# Designing a nanobody against a ribosomal subunit interface protein

A tryptophan stands out among the strands of this binding site, offering a broad, greasy ring amid many polar side chains. The target is a ribosomal subunit interface protein from candidate-phyla bacteria, possibly a single domain of it. All structures and outcomes here are computed predictions, not measurements, and only experiments could confirm them.

Target sequence: MKINITANNIEVTEPLKAHIEERIHSLDKFLSKHDPDNVQTWVVVARTTNHHKHGDVYQAEINLRVGGDAFMAKAEGSDMRAVIDEVKDKVKAELIQHKDKNLRHSE

Starting nanobody: DVQLVESGGGLVQPGGSLRLSCAASESIFKSNNMAWYRQGPGEQRELVAVIASNGATNYADSVKGRFTISRDNAKNMVYLLMSNLRPEDTAVYYCNRLFYEPWGQGTQVTVSS

Predicted starting complex, target first:
């Protein structure tokens, strides 16, 4: 699996990068039917300071392509690590739902 | 008063080129990452290219080397130059600010012989 990380107005420190990569790799078990070389993930992380109130808002988006299918989820909140966890869980739910429809119900 | 308007799509032969344009309001465009997404028939929307406010670009592997994203900050415009088009590039193309901004109507690109 290739993982591309794009950042806007936030430093991707080594601990943050490791957190992102660990969470994305937690999806590997839901992708086991696919060639790892055909799985591509694009993570976008951001911090907004343009709102002038209520502190920082952190945002994340995951775009995952596996085979001919694409999956996307977004989230925002007050803690970058929690936002990454939330968006990863949303993508996981989409992967499980898609797999159940297309593979386990078809013989 | 225009929030997001995509244009420049059309019917093109395999191997051909198109240039997509996106007009965005200043509130969507200024100081933000802009991106192009696409959605093929029966597919979910997928990220194609990103351009940061400072001009840095990133591309999906499926389009790298064939597509070029650019921006004109004075005009609040984003462009996608598509070359060497393939049938699998057939989709409705959308521009947006990254993260859950409203979507425009998109512009249809059809690559067919």
């Amino acid at each position: 699996m290739k993982i591309n990380i794009t950042a806007n107005n936030i430093e991707v420190t080594e601990p943050l990068k490791a957190h992102i990569e660990e969470r994305i790799h937690s999806l590997d078990k839901f992708l086991s039917k696919h060639d790892p070389d055909n799985v591509q993930t694009w993570v976008v992380v951001a911090r907004t300071t343009n709102h002038h109130k209520h502190g920082d808002v952190y945002q994340a988006e995951i775009n995952l392509r596996v085979g001919g299918d694409a999956f996307m989820a977004k989230a925002e909140g007050s803690d970058m690590r929690a936002v990454i966890d939330e968006v990863k869980d949303k993508v996981k739910a989409e992967l499980i739902q898609h797999k159940d429809k297309n593979l386990r119900h078809s013989e | 008063d225009v929030q997001l308007v995509e244009s420049g799509g059309g019917l093109v032969q395999p191997g051909g080129s198109l240039r997509l344009s996106c007009a965005a309001s200043e509130s969507i465009f200024k100081s933000n990452n802009m991106a192009w997404y696409r959605q093929g028939p029966g597919e979910q929307r997928e990220l194609v290219a990103v351009i940061a406010s400072n001009g840095a670009t990133n591309y999906a592997d499926s389009v790298k080397g064939r597509f070029t994203i650019s921006r004109d900050n004075a005009k609040n415009m984003v462009y996608l130059l598509m070359s060497n088009l393939r049938p699998e590039d057939t989709a409705v193309y959308y521009c947006n600010r990254l993260f859950y901004e409203p979507w425009g109507q998109g512009t249809q690109v059809t690559v067919s012989s």

Residues are numbered sequentially along each chain, not by an antibody scheme. Every change is in the binder, and each mutant is made from, and compared with, the best design so far.

In the starting model, binder L47, V50 and N58 gather on that tryptophan, target W42. Binder N33 rests on target N8, while L98 and F99 of CDR3 lie against target V44.

## The rim near target N8 and the CDR3 side

Problem: What happens with S31D + A52L, in CDR1 and CDR2?

Solution: The calculation favors this mutant, and both changes are kept. Position 31 has no steady contact before or after, while the longer L52 just reaches target A7 and N8. Elsewhere, binder E43 gains a salt bridge to target R65, among other new polar contacts, and L98 loosens from target V44. Neither change can be credited alone.

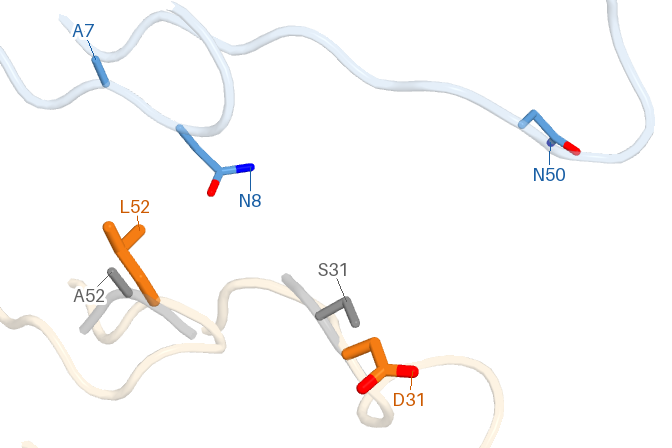
S31D + A52L near target A7, N8 and N50, with old side chains gray, new ones orange and target residues blue. Dashes in these pictures mark polar contacts in a single prediction; the text follows the consensus of the predictions, so the two can differ.

Problem: How does L98Q + Y100R fare in CDR3?

Solution: It is strongly disfavored by the calculation. L98 only grazes target V44, and Y100 only grazes target K74, yet replacing both leaves no reliable binding pose. Such light contacts do not explain so large a setback.

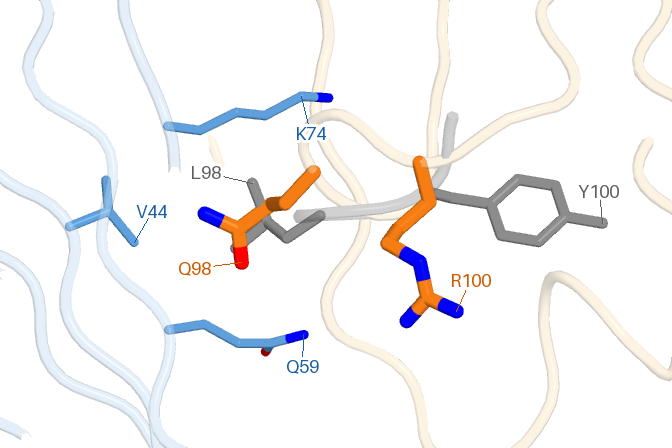
L98Q + Y100R laid onto the earlier design's pose, with target V44, Q59 and K74.

Problem: What does L98Q do alone?

Solution: This too is strongly disfavored, and L98 stays. The faint contact with target V44 gives way to an uncertain pose, so the glutamine is enough to cause the setback. A polar amide may suit the nonpolar valine poorly in this arrangement.

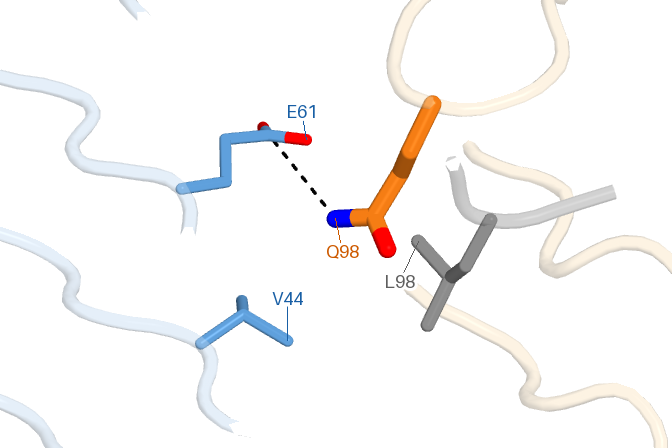
L98Q beside target V44 and E61.

## CDR1 and the middle of the sheet

Problem: What is the effect of N33Y + Y100R, in CDR1 and CDR3?

Solution: The pair is favored by the calculation and carried forward. N33 packs on target N8 and hydrogen-bonds to it, whereas Y33 spans target N8, V44 and A46 and hydrogen-bonds to target E61. Tyrosine plausibly suits this patch, with a ring for the small nonpolar residues and a hydroxyl for the acid. R100 makes no steady contact, giving up the light touch on target K74.

The pose also shifts: binder Y37 settles on target M72, L52 on target T6, and the S53 backbone bonds to target N8. The contacts point to Y33, though this mutant cannot separate the two changes.

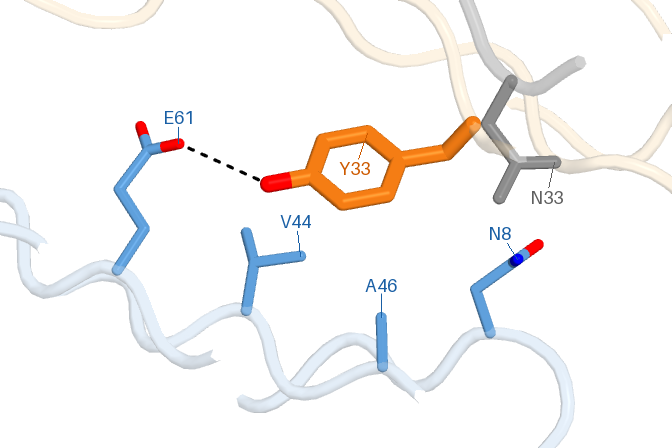
N33Y among target N8, V44, A46 and E61.

Problem: What follows from the reversions Y33N + L52A?

Solution: The calculation strongly disfavors them. Y33 covers target N8, V44 and A46, and L52 covers target T6 and N8. With smaller side chains at both places, no dependable pose emerges, probably because too much packing surface is removed.

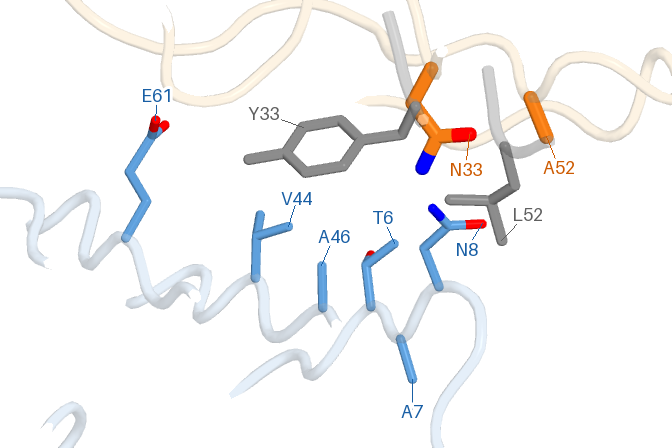
Y33N + L52A with target T6, A7, N8, V44, A46 and E61.

Problem: How does D31L + Y59E, in CDR1 and CDR2, compare?

Solution: The mutant is strongly disfavored, and neither change is kept. In the best design so far, D31 hydrogen-bonds to target T49 and, through its backbone, to target N8 and N9. Binder Y59 merely brushes target W42. The mutant has no trustworthy pose. Leucine cannot make side-chain hydrogen bonds, but the new acid at 59 could also be responsible.

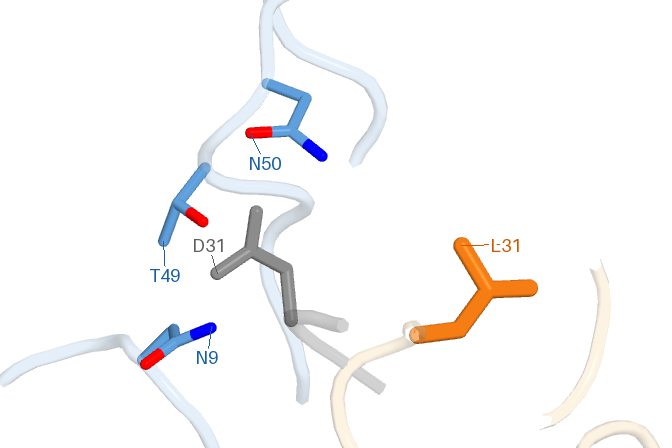
D31L laid onto the earlier design's pose, near target N9, T49 and N50.

Problem: What comes of L98H + F99W in CDR3?

Solution: The result is strongly disfavored by the calculation. L98 packs on target E61, whereas H98 lies on target Q59. W99 retains the contact that F99 makes with target K74, adding target M72 and a backbone hydrogen bond to target E61. These seemingly reasonable contacts do not account for the outcome.

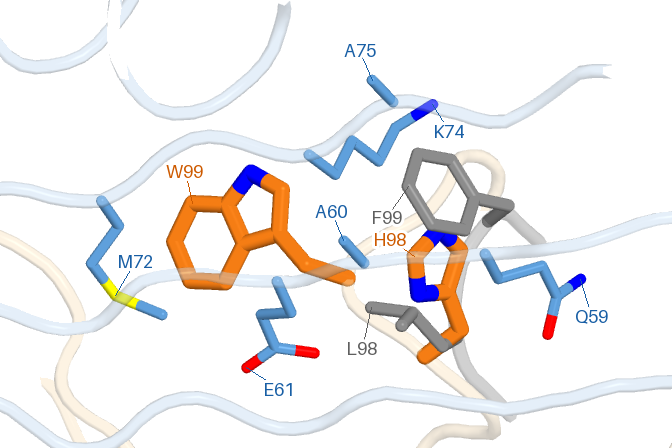
L98H + F99W with the old binder laid onto the new pose, near target Q59, E61, M72 and K74.

Problem: What does N32S do within CDR1?

Solution: It is favored by the calculation and joins the best design so far. N32 skims target N8 and T48, and S32 skims only N8. Next door, D31 gains a hydrogen bond to the backbone of target T49, while binder A60 leaves target W42. The smaller serine may help indirectly, by letting the loop settle.

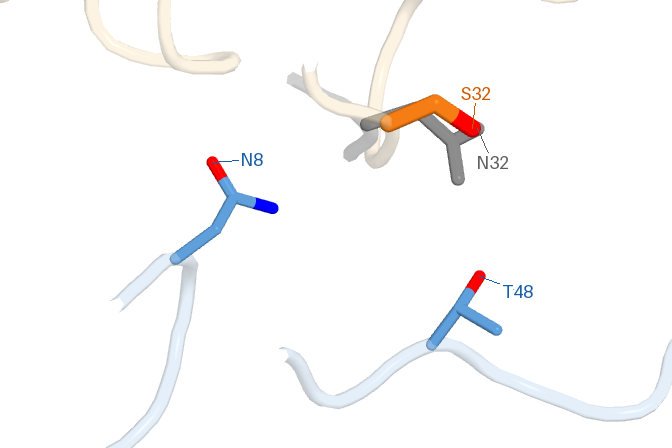
N32S near target N8 and T48.

## CDR2 and the neighboring loops

Problem: How is V50I + L52P in CDR2 judged?

Solution: The calculation disfavors it, so V50 and L52 remain. I50 keeps valine's contact with target W42 and adds target T6, but P52 only grazes the T6 and N8 that leucine packs against. Binder D31 and F99 each lose a hydrogen bond. Proline's short, rigid ring may be the cause, although it is not tested alone.

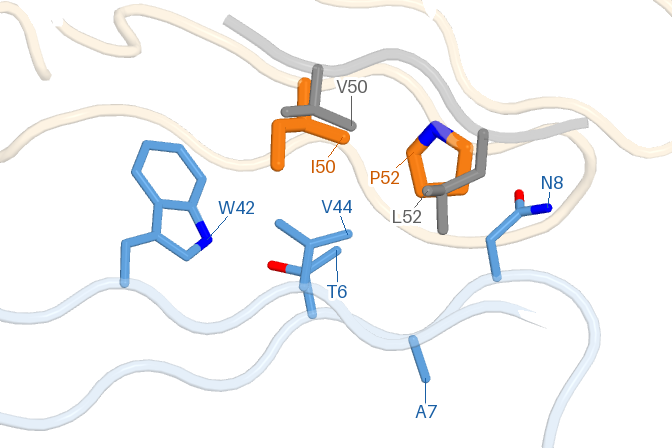
V50I + L52P facing target T6, A7, N8, W42 and V44.

Problem: What does Y33N + L52A do with S32 in place?

Solution: Again the pair is strongly disfavored. This time there is a pose to inspect: N33 holds only target N8, giving up target V44, A46 and E61, and A52 has no steady contact. Binder D31 loses hydrogen bonds to target N8 and T49. A regained salt bridge from binder E43 to target R65 evidently does not compensate.

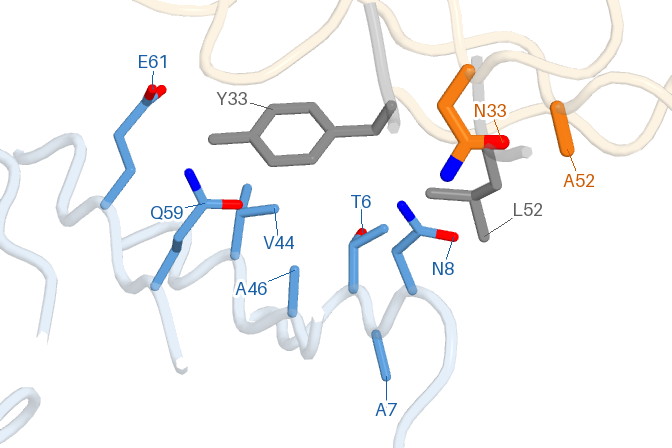
Y33N + L52A against target T6, N8, V44, A46 and E61.

Problem: What is the outcome of L98D in CDR3?

Solution: Aspartate is strongly disfavored by the calculation. L98 now packs on target Q59, which the shorter D98 hardly reaches. Binder F99 loses its backbone bond to target K74, and binder R45 leaves target M72. A negative charge close to target E61 may also be unwelcome.

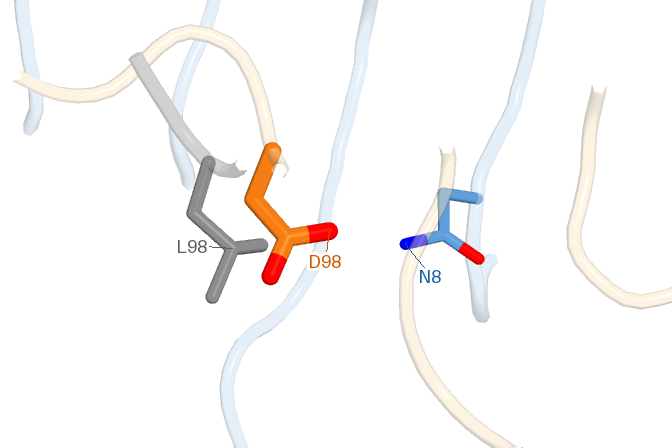
L98D with the old binder laid onto the new pose, and target N8 drawn.

Problem: What does Y33N do by itself?

Solution: The calculation strongly disfavors this single change. Asparagine retains only a slight touch on target N8, losing the packing on target V44 and A46 and the hydrogen bond to target E61. Binder D31 loses bonds as well. This isolates Y33 as important to predicted binding, and means the paired reversions say little about L52 itself.

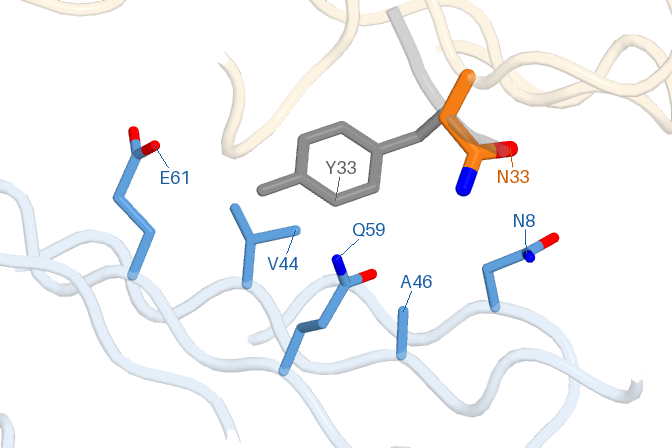
Y33N with target N8, V44, A46, Q59 and E61.

Problem: How does S53R in CDR2 fare?

Solution: Arginine here is strongly disfavored, and serine stays. S53 hydrogen-bonds to target N8 through both backbone and side chain, while R53 makes only glancing contact. The bond from binder D31 to the target T49 backbone also goes. A short hydroxyl seems to fit this close approach better than a long, charged chain.

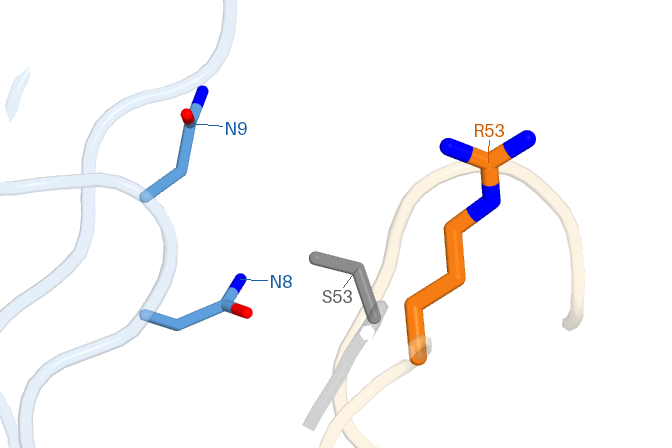
S53R beside target N8 and N9.

Problem: What happens on reverting D31S + L52A?

Solution: The mutant is strongly disfavored by the calculation. D31 hydrogen-bonds to target N8, T48 and T49, and L52 packs on target T6 and N8. With serine and alanine, the binder cannot be placed with confidence. Both changes may weaken the modelled hold around target N8, but their shares are unknown.

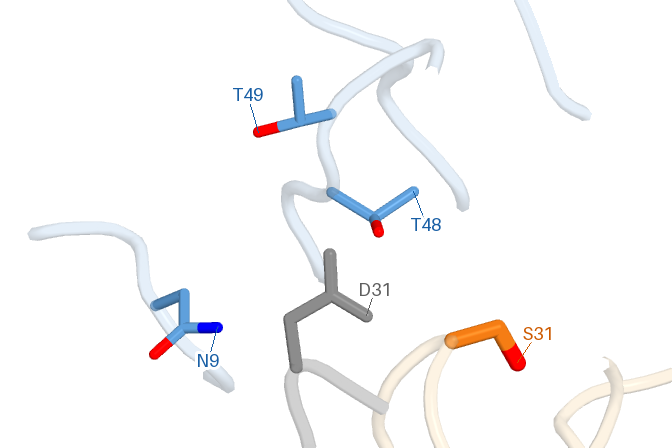
D31S laid onto the earlier design's pose, near target N9, T48 and T49.

## CDR3 and the later part of CDR2

Problem: What does L98Y + F99E do to the CDR3 side?

Solution: The calculation strongly disfavors the pair. L98 rests on target Q59, and F99 lies across target E61, M72, A73 and K74, with a backbone bond to K74. The mutant yields no convincing pose. Putting an acid in place of a ring beside target E61 is a likely liability, though the bulkier Y98 may contribute.

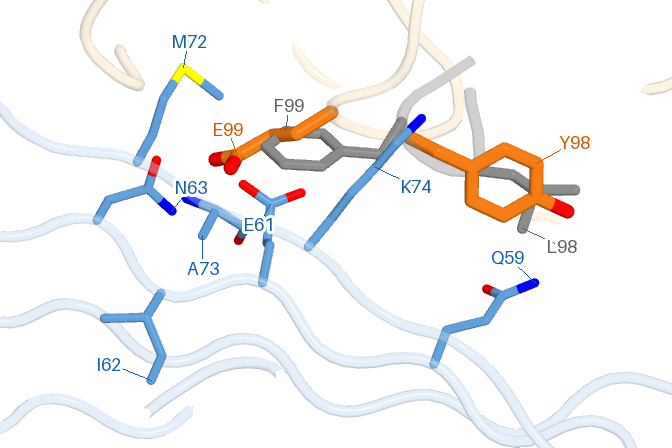
L98Y + F99E laid onto the earlier design's pose, with target Q59, E61, M72, A73 and K74.

Problem: What is the effect of Y59R in CDR2?

Solution: This change is favored by the calculation and is kept. Tyrosine and arginine alike only brush target W42, so the contacts leave the gain unexplained.

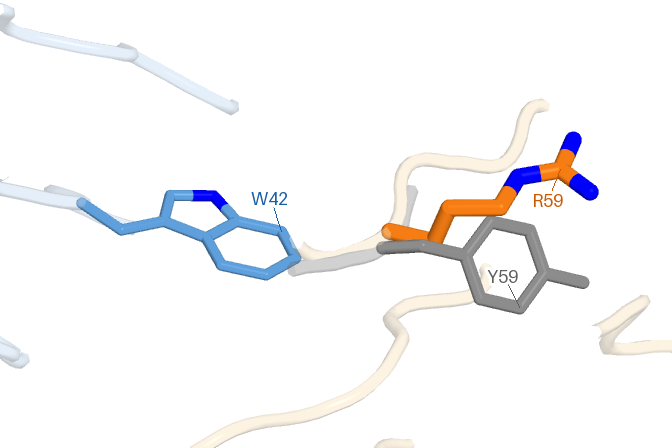
Y59R near target W42.

Problem: How does A56N + L98Q, in CDR2 and CDR3, compare?

Solution: The calculation favors the pair, and both are adopted. Position 56 has no steady contact either way. Q98 trades leucine's packing on target Q59 and K74 for a backbone hydrogen bond to Q59, while binder D31 loses a bond to target T49. L98Q was strongly disfavored earlier, when position 98 lay by target V44. Its more polar surroundings in the shifted pose may explain the difference, but a role for N56 cannot be excluded.

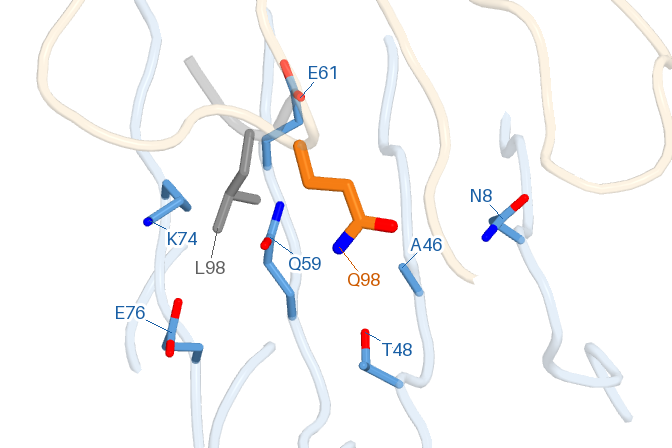
L98Q with target A46, T48, Q59, E61 and K74.

## What this target wants from a binder

The best design overall carries S31D + N32S + N33Y + A52L + A56N + Y59R + L98Q + Y100R. It is strongly favored over the start by the calculation, and its interface is predicted with confidence.

Final nanobody: DVQLVESGGGLVQPGGSLRLSCAASESIFKDSYMAWYRQGPGEQRELVAVILSNGNTNRADSVKGRFTISRDNAKNMVYLLMSNLRPEDTAVYYCNRQFREPWGQGTQVTVSS

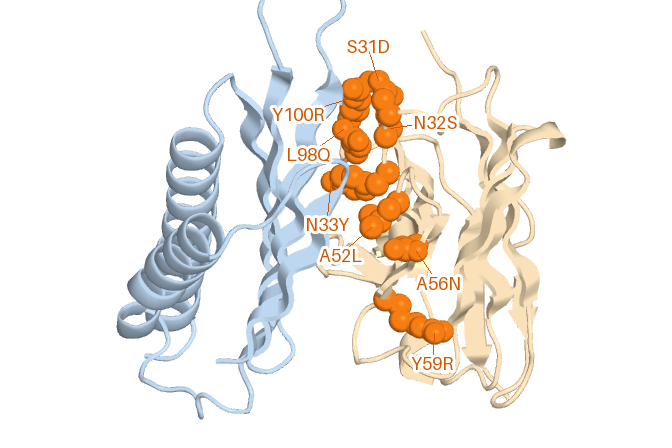
The whole final complex, with the target pale blue, the binder pale orange and side chains that differ from the start as orange spheres.

The predictions favor tyrosine at binder position 33, with its ring over target N8, V44 and A46 and hydrogen bonds to target Q59 and E61. Around target N8, they favor small serines at 32 and 53. Leucine at 52 and aspartate at 31 also belong to the preferred designs, though neither is tested alone and D31's contacts vary.

In the final model, target W42 is covered by binder L47, V50, N58 and A60. Binder F99 lays an aromatic ring across target E61, M72, A73 and K74, with binder Y37 and R45 also on M72. Binder E46 and D61 supply acids for target R65 and K2. Arginine is favored at binder position 59 without a clear structural reason.

The predictions argue against asparagine at 33, arginine at 53 and aspartate at 98. Proline at 52 and replacements of F99 also warrant caution, although they appear only in paired changes. Position 98 seems to depend on context, so a side chain there is best judged in the pose it will occupy.